Minibinder design against a PhoH-like protein

The target is a PhoH-like protein, and the sequence used here may cover just one domain of it. Its site is a surface of helices, loops and strand residues, where hydrophobic side chains and glycines lie among charged groups.

Target sequence: MRHSNRQARQDRRKDKFSAGRQVTPKAEPELKKPITPKGRFQKDLLNAIHQHQAVFVNAPAGTGKTFVVMSTAIDWLKQGKIDKIILSRPTVGMGNSIGLLPGTIREKFEPFLAALVQVVKDRYGHGFYETQLGCGNIEFVPLEYVRGRSFENAVVIVDEFQNTDIETAYTIMTRTGEGSKLYCLGDISQNDMKSRETGLNWAIEFIDRHELFDFADYVEGTSDDIVRSDLCKAVVKAREKDLEG

Starting minibinder, 92 residues: GRLSEEEREVLAHRYNNAIEQLARYSGLDPEEVIREAAEFIERASSQAEVARYLLEQAQAILARRGAELSEDEREALRAIIERFRREIEEAR

This is the structural model for those sequences.
């Protein structure tokens, strides 16, 4: 039987005995300093992901929710604190023919998860991103396949979570194994579902109602928390007023 | 025997990124590289056999195109090679 495979992933003793397959090693980029949160929303989110196994985020674009979550996850990956990052989203708005042909999942998912991918590239470069994909440390997984997978020592990041139903949200919460973390990111105002009740708002209410704060937390942001640009902030704020009226 | 339909689907998902990168770096038509990998998975009898196929493809690309690829591309291929050497060993 294999040992605990988390520890064995870093077993460089095998590399000593693989002289026939050895190629010129490349220096990996140095671990960056931890991020410094910009404002209250990012500070709260950073604290939540450090203190809870599951975190649900409801915030508009431009607040930095993907930056905080992905920067932290990729640093943990480089530190060896986790083995894998799973990037996912619901298939609403993507079409129906997912994952039939190997080599096509990235092409389909990467454009829709571009903000998360860009954080990796900005922080550690394109070559680092490609290497992590190649070795399987970063993986795109269609959301419907998450229920059939067991993830150990992983961070699972699900974007566009406002586009899930309650059953999906419940199922995903129950699939987070020991040593793994679940971060569900969304913006309730961007709901593409037929129903106004989404897995995101259900999960936030469920955690609060049952006082599950030993295991989970939620963090909410508004247009006041936007740090991207003045235009972005003004547009989101105007839309918030429209949805309230 | 051959892998079950469920086993083939699992491998197609788990090896998706490696297959995409092999197609991207091969210097060949990416659709043909992907199709050939999919056909191999259809015929394969074990996970180790698929891993060995992908390992050999990565090695061939590196040997054939190493001088033409960027250092980042070469490192991605080396990561694929190391991954599949490990996965073949772990399948024992």
């Amino acid at each position: 039987m294999r040992h605990s495979n988390r520890q064995a992933r870093q077993d460089r003793r095998k590399d000593k005995f693989s002289a026939g397959r050895q190629v010129t090693p490349k220096a990996e980029p140095e671990l960056k300093k931890p991020i410094t949160p910009k404002g209250r929303f990012q500070k709260d989110l950073l604290n939540a992901i450090h203190q809870h196994q599951a975190v649900f985020v409801n915030a508009p674009a431009g607040t930095g929710k993907t930056f905080v979550v992905m920067s932290t996850a990729i640093d943990w990956l480089k530190q060896g604190k986790i083995d894998k990052i799973i990037l996912s989203r619901p298939t609403v708005g993507m079409g129906n023919s997912i994952g039939l042909l190997p080599g096509t999942i990235r092409e389909k998912f990467e454009p829709f998860l571009a903000a998360l991918v860009q954080v990796v590239k900005d922080r550690y470069g394109h070559g680092f991103y490609e290497t992590q994909l190649g070795c399987g440390n970063i993986e795109f997984v269609p959301l419907e396949y998450v229920r059939g997978r067991s993830f150990e020592n992983a961070v699972v990041i699900v974007d566009e979570f406002q586009n899930t139903d309650i059953e999906t949200a419940y199922t995903i919460m129950t699939r987070t194994g020991e040593g793994s973390k679940l971060y569900c990111l969304g913006d309730i105002s961007q709901n593409d579902m037929k129903s106004r009740e989404t897995g995101l708002n259900w999960a936030i209410e469920f955690i609060d109602r049952h006082e599950l704060f030993d295991f989970a937390d939620y963090v909410e942001g508004t247009s006041d928390d936007i740090v991207r640009s003045d235009l972005c902030k003004a547009v989101v704020k105007a839309r918030e007023k429209d949805l309230e009226g | 025997g051959r892998l079950s339909e469920e086993e083939r689907e699992v491998l197609a998902h788990r090896y998706n990124n490696a297959i995409e990168q092999l197609a991207r770096y091969s210097g060949l038509d990416p659709e043909e590289v992907i199709r050939e990998a999919a056909e191999f998975i259809e015929r394969a009898s074990s996970q180790a056999e698929v891993a060995r196929y992908l390992l050999e493809q990565a090695q061939a690309i590196l040997a054939r195109r190493g001088a033409e690829l960027s250092e980042d591309e070469r490192e991605a291929l080396r990561a694929i090679i190391e991954r599949f050497r490990r996965e073949i060993e772990e399948a024992r």

At the start, binder helix 1 supplies much of the interface, touching the target from P102 to R106 and at E130, L133 and Y145. Helix 2 rests against target P102 and G103, while helix 4 runs past target G127 to C135 and also reaches V23 and K26.

Every structure below, and every gain, loss or lack of change in binding, is a computational estimate rather than a measurement. Each variant is made from the template, meaning the best design so far, and compared with it. Mutations always refer to the binder.

1. The predicted effect of I34Y is to improve binding relative to the starting design. In helix 2, the isoleucine touches only target G103. The tyrosine spreads over target L101, P102, G103 and T104 and hydrogen bonds to E107, so a broad ring with a polar tip seems to suit this stretch. The binder also shifts: its A12 and I41 leave target P102, and its H13 loses a hydrogen bond to target Y145. I34Y is carried forward.

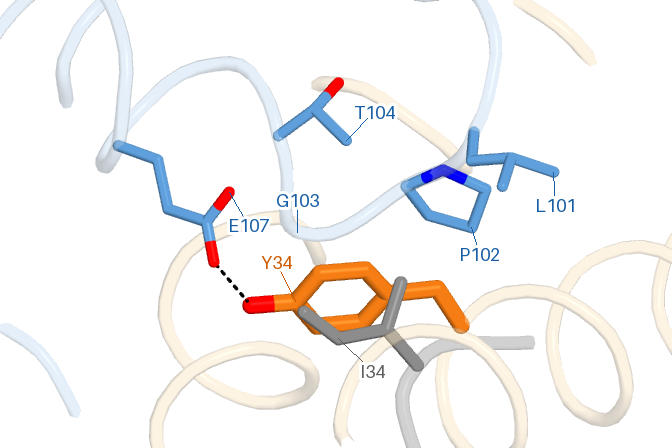
I34Y beside target L101 to T104 and E107, with the old side chain in gray, the new one in orange and target residues in blue. Only one of the repeated predictions is pictured each time, with dashes for its possible hydrogen bonds; the text goes by what most predictions agree on, which may be fewer bonds.

2. As a variant of the template, H13Y is predicted to be about an equally effective binder. The helix 1 histidine lies against target I105 and Y145. In a shifted pose, the tyrosine keeps Y145, gives up I105 and hydrogen bonds to target R149, which may be a roughly even trade. The template stays as it is.

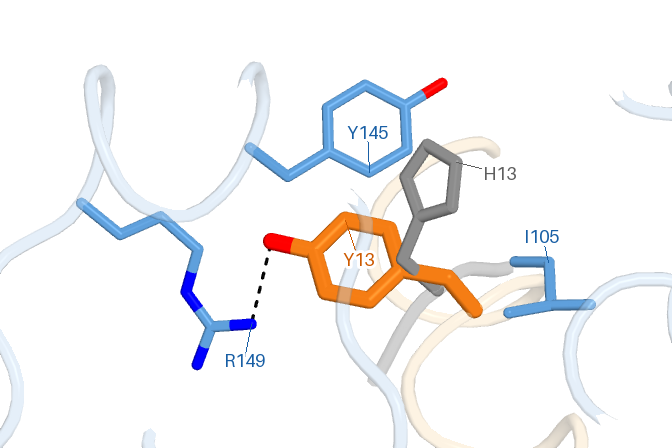
H13Y with target I105, Y145 and R149.

3. Given A18K, the binder is expected to bind the target far worse. This helix 1 alanine has no steady contact with the target, and the lysine variant cannot be placed reliably, so contacts do not explain the drop. A long, charged side chain might disturb the binder's own packing where a methyl group fits. A18 is retained.

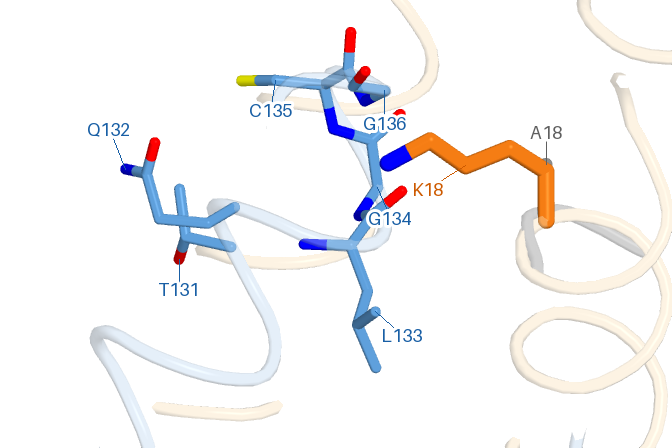
A18K overlaid on the template's pose, near target T131 to G136.

4. With E9F/N16F, the binder is predicted to bind far more strongly. Both positions are in helix 1. Binder E9 has no steady partner in the template, whereas F9 packs against target T91 and P142. Binder N16 hydrogen bonds to the backbone of target G103, T104 and I105, whereas F16 settles among target P102, I105, R106 and F140. The pose moves, bringing binder V10 onto target Y145, binder A12 onto target L100, and binder H13 off target Y145 and onto F109. Burying hydrophobic surface probably outweighs the lost hydrogen bonds, though neither mutation can be credited alone. Both enter the template.

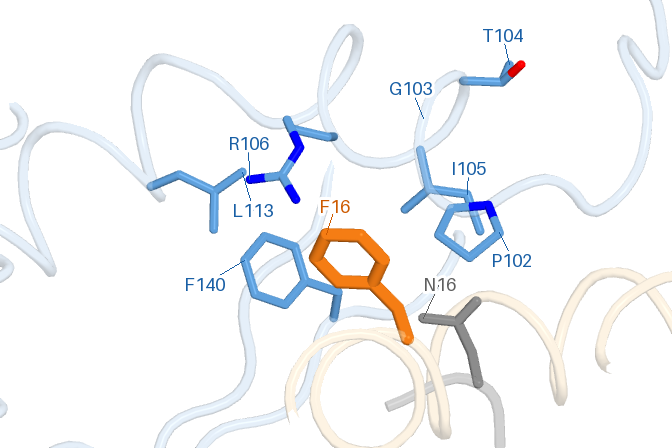
N16F with target P102 to R106, L113 and F140.

5. What R24E/I80K does to predicted binding is reduce it sharply. In the template, R24 in helix 1 forms a salt bridge with target E130, and I80 in helix 4 covers target G134. The variant has no dependable pose. Plausibly the glutamate is repelled by E130 and the lysine brings charge into a close nonpolar contact, but their effects cannot be separated. Neither is kept.

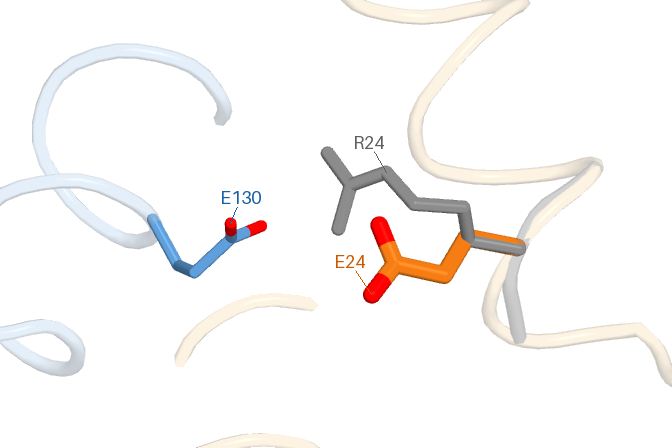
R24E overlaid on the template's pose, with target E130.

6. Tried on the current template, A18K is a far weaker binder in the prediction. The alanine still has no steady target partner, and the lysine again leaves the binder's placement uncertain. The same result in two backgrounds suggests that this position has little tolerance for lysine's length or charge. The mutation is discarded.

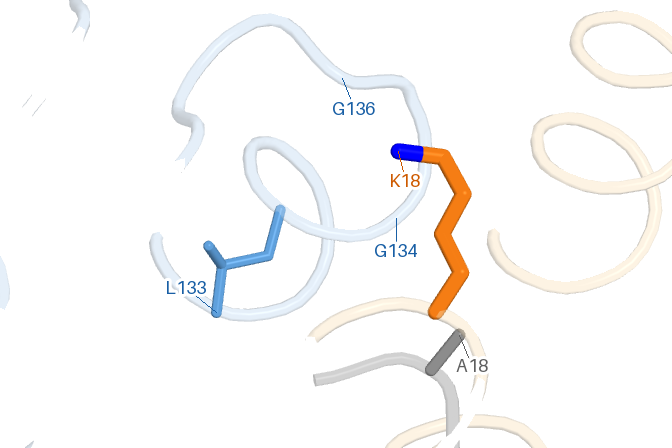
A18K near target L133, G134 and G136.

7. If the binder is given V10M, it is expected to bind much worse. Valine and methionine both touch target Y145 from helix 1, but the surroundings change. Binder E6 gains contact with Y145, while binder R14 loses it and comes near the like charge of target R149. In helix 4, R83 loses its salt bridge to target E139, and R86 its hydrogen bond to the backbone of target C135. The longer side chain may unsettle the fit well beyond its own position. V10 stays.

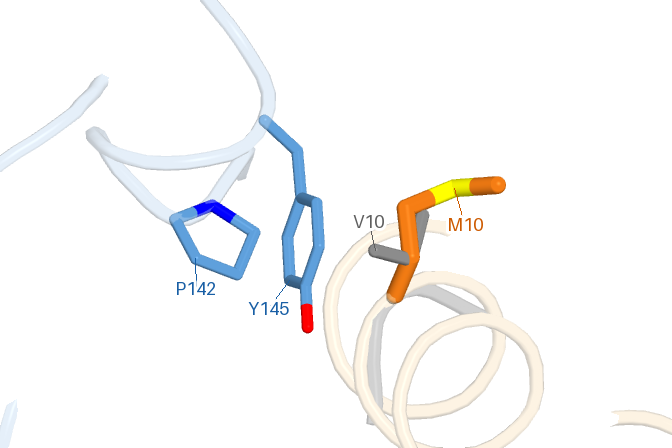
V10M with target P142 and Y145.

8. Carrying R14Y, the binder is computed to bind far less strongly. The helix 1 arginine lies against target E139 and Y145 and forms a salt bridge with E139. No trustworthy pose emerges for the tyrosine variant. A neutral ring cannot replace that charge pairing, which is a likely reason for the loss. The template keeps R14.

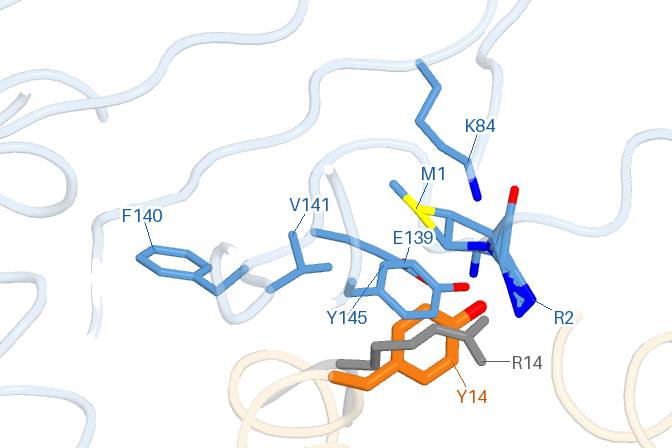
R14Y overlaid on the template's pose, with target K84, E139, F140, V141 and Y145.

9. The modelled effect of A76E/E87L is a large reduction in binding. In helix 4, A76 sits against target E130, and E87 is close to the like charge of target E139. Removing that repulsion could help in principle, but a glutamate at binder position 76 would crowd another acid against E130. This remains a guess, since the mutations come together and the variant's docking is uncertain. Both are dropped.

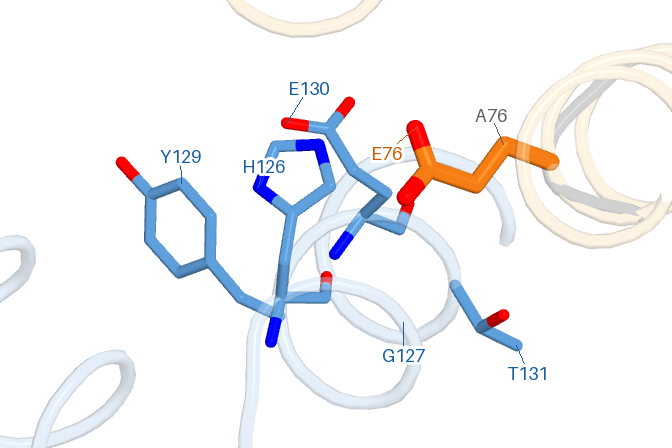
A76E overlaid on the template's pose, with target G127, Y129, E130 and T131.

10. Compared with the template, A12F is predicted to be a much weaker binder. The helix 1 alanine touches target L100, and phenylalanine adds target P102 and I105. However, the binder moves. Its F9 gains target Y145, but its R14 loses both Y145 and the salt bridge to target E139, and its E42 leaves target L100. The ring appears to win local contacts by displacing more valuable ones. A12 is retained.

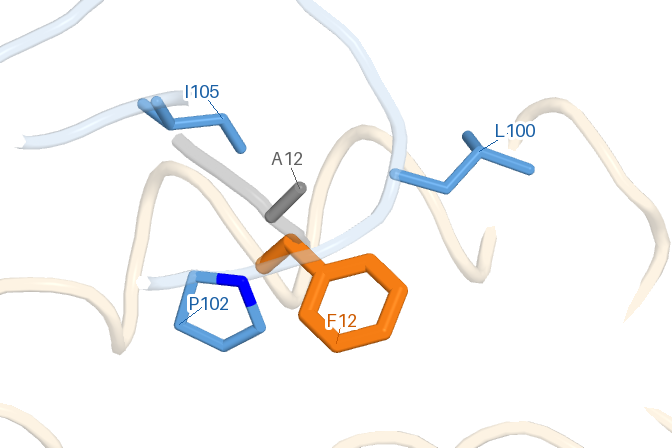
A12F with target L100, P102 and I105.

11. Given N17T, the binder is expected to bind the target better. From helix 1, asparagine and threonine both pack against target L133 and F140, while binder Q21 loses a hydrogen bond to the backbone of target G134. These contacts do not account for the gain, although threonine's methyl group and lower polarity may suit its hydrophobic neighbours. N17T joins the template.

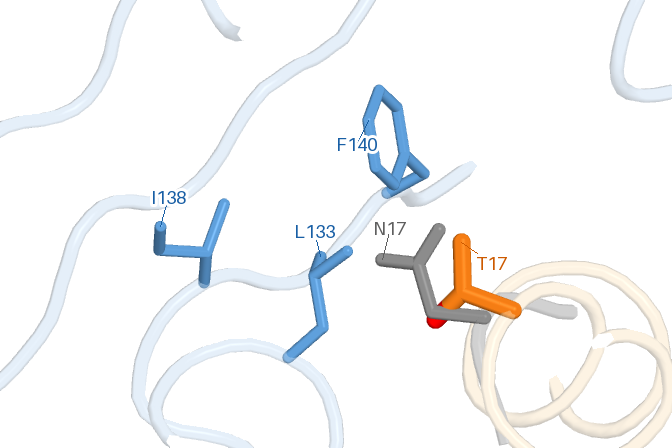
N17T with target L133, I138 and F140.

12. With F9W, the binder is predicted to bind about as strongly as before. Phenylalanine touches target T91 and P142, and tryptophan keeps P142 while exchanging T91 for target M94. These loop residues seem to accept either aromatic ring, with no reward for extra size. F9 stays.

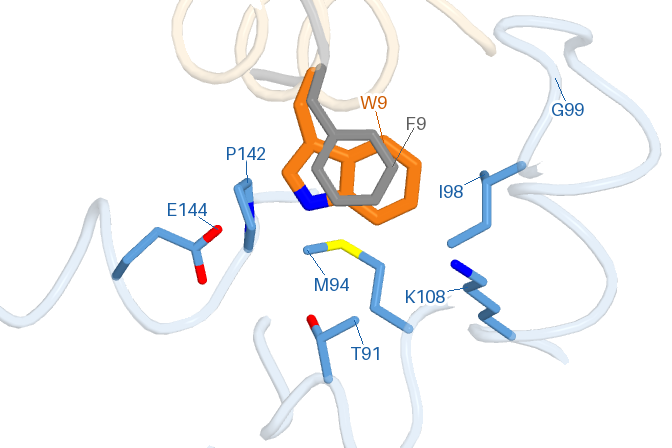
F9W with target T91, M94 and P142, the template overlaid on the variant's pose.

13. What R86N does to computed binding is essentially nothing. The helix 4 arginine hydrogen bonds to the backbone of target C135, and the shorter asparagine has no steady target contact. That bond apparently contributes little, so its loss is unlikely to explain the V10M result by itself. The template is unchanged.

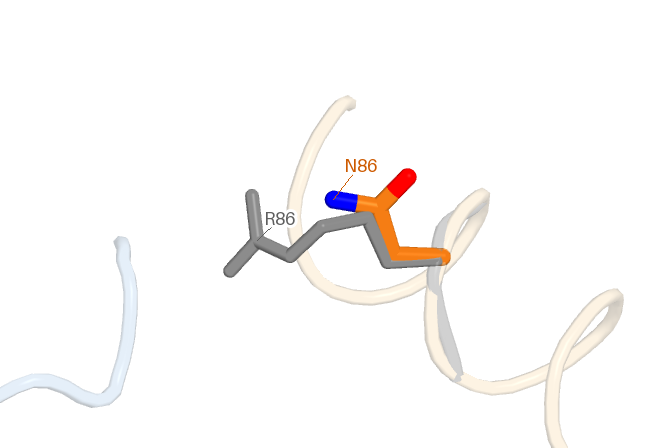
R86N, with the template overlaid on the variant's pose and no target residue near enough to draw.

14. As a variant of the template, V10F/Y25N is modelled as a far weaker binder. In helix 1, V10 contacts target P142 and Y145, whereas F10 contacts target V141, Y145 and R149. Binder N25 lacks the tyrosine's hydrogen bond to target E130. Despite some new packing elsewhere, binder F9 loses target T91, binder H13 loses target V141, and the backbone hydrogen bond between binder R14 and target F140 disappears. The added bulk, the missing tyrosine or both could be responsible. Neither mutation is kept.

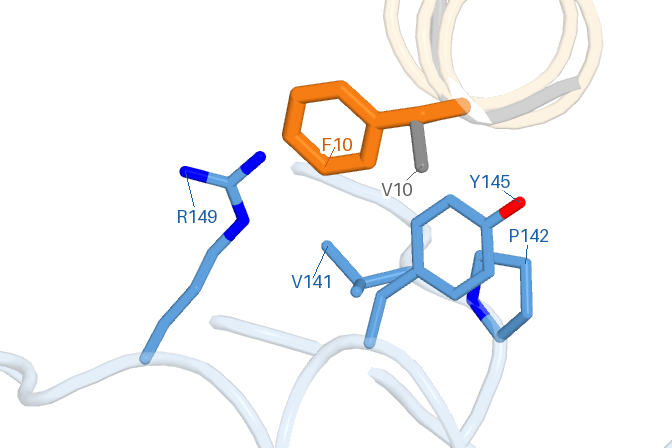
V10F with target V141, P142, Y145 and R149.

15. If the binder is given V10F/H13W, it is expected to bind worse. Here F10 keeps the valine's partners and adds target E144. W13 keeps the histidine's contacts with target I105, F109, V141 and P142 and adds T91 and M94. Yet binder R14 again loses its backbone bond to target F140, binder R83 loses its salt bridge to target E139, and binder R24 approaches the like charge of target R106. Larger rings may prop the binder away from its polar partners. The pair is not carried forward.

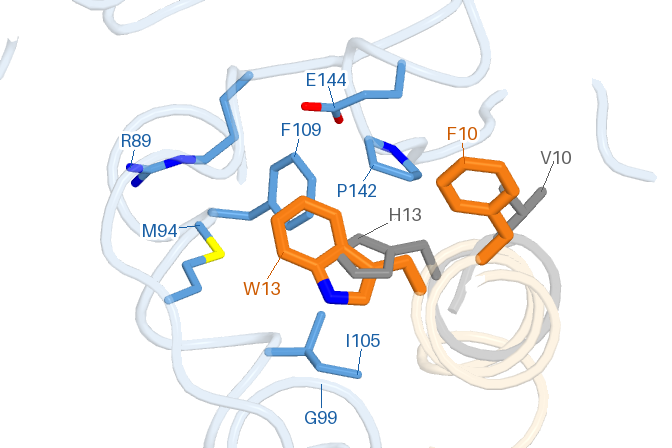
V10F/H13W with target M94, I105, F109, P142 and E144.

16. Carrying E42S, the binder is predicted to bind about as strongly as the template. The helix 2 glutamate rests against target S97, while serine only grazes target L100. The contact with S97 therefore looks dispensable. E42 remains.

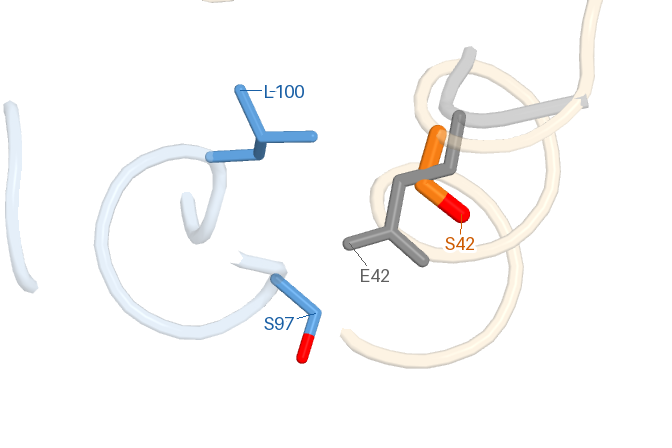
E42S with target S97 and L100.

17. The predicted effect of E5D on binding is negligible. Near the start of helix 1, either acid only brushes target G95, so shortening the side chain while keeping its charge probably changes little. The mutation is not adopted.

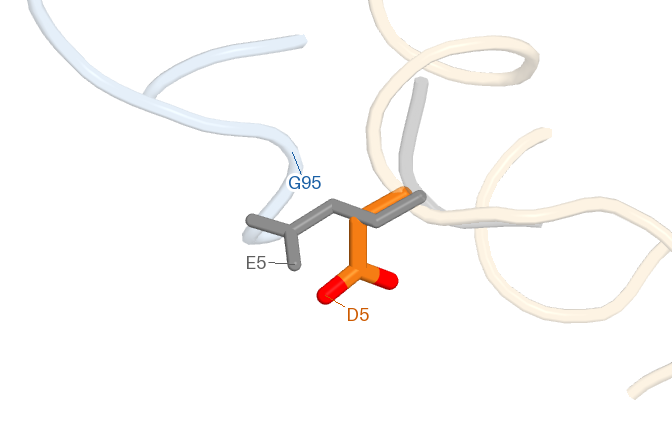
E5D with target G95.

The best design overall is variant 11, which carries E9F/N16F/N17T/I34Y. It is predicted to bind far better than the starting design, and its interface is modelled with confidence.

Final sequence: GRLSEEERFVLAHRYFTAIEQLARYSGLDPEEVYREAAEFIERASSQAEVARYLLEQAQAILARRGAELSEDEREALRAIIERFRREIEEAR

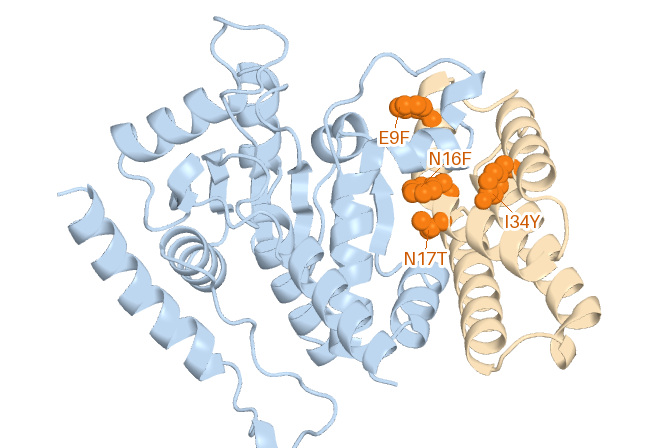
The final complex, with the target in pale blue, the binder in pale orange and side chains that differ from the start as orange spheres.

Against this target, the predictions favor a binder whose helix 1 covers the hydrophobic surface. They favor an aromatic ring at binder position 9 against target P142, together with phenylalanine at 16 among target P102, I105 and F140. Threonine is preferred to asparagine at 17, beside target L133 and F140, and binder H13 fills the space between target I105, F109 and P142. In helix 2, tyrosine is preferred to isoleucine at 34, although it retains only target P102 as a partner in the final pose.

Around that core, the predictions favor complementary polar groups: binder R14 and R83 paired with target E139, binder E20 with target R106, and binder Q21, R24 and Y25 around target E130. They also favor keeping the backbone of binder R14 bonded to target F140. Binder positions 5, 42 and 86 tolerate the shorter side chains tried.

The predictions disfavor replacing binder R14 with tyrosine, placing lysine at 18, and enlarging the compact V10 or A12. Charge at binder positions 76 and 80 is also suspect, though each is tested only alongside another mutation. Extra packing appears to be a poor bargain when it costs the binder its hold on target E139 and F140.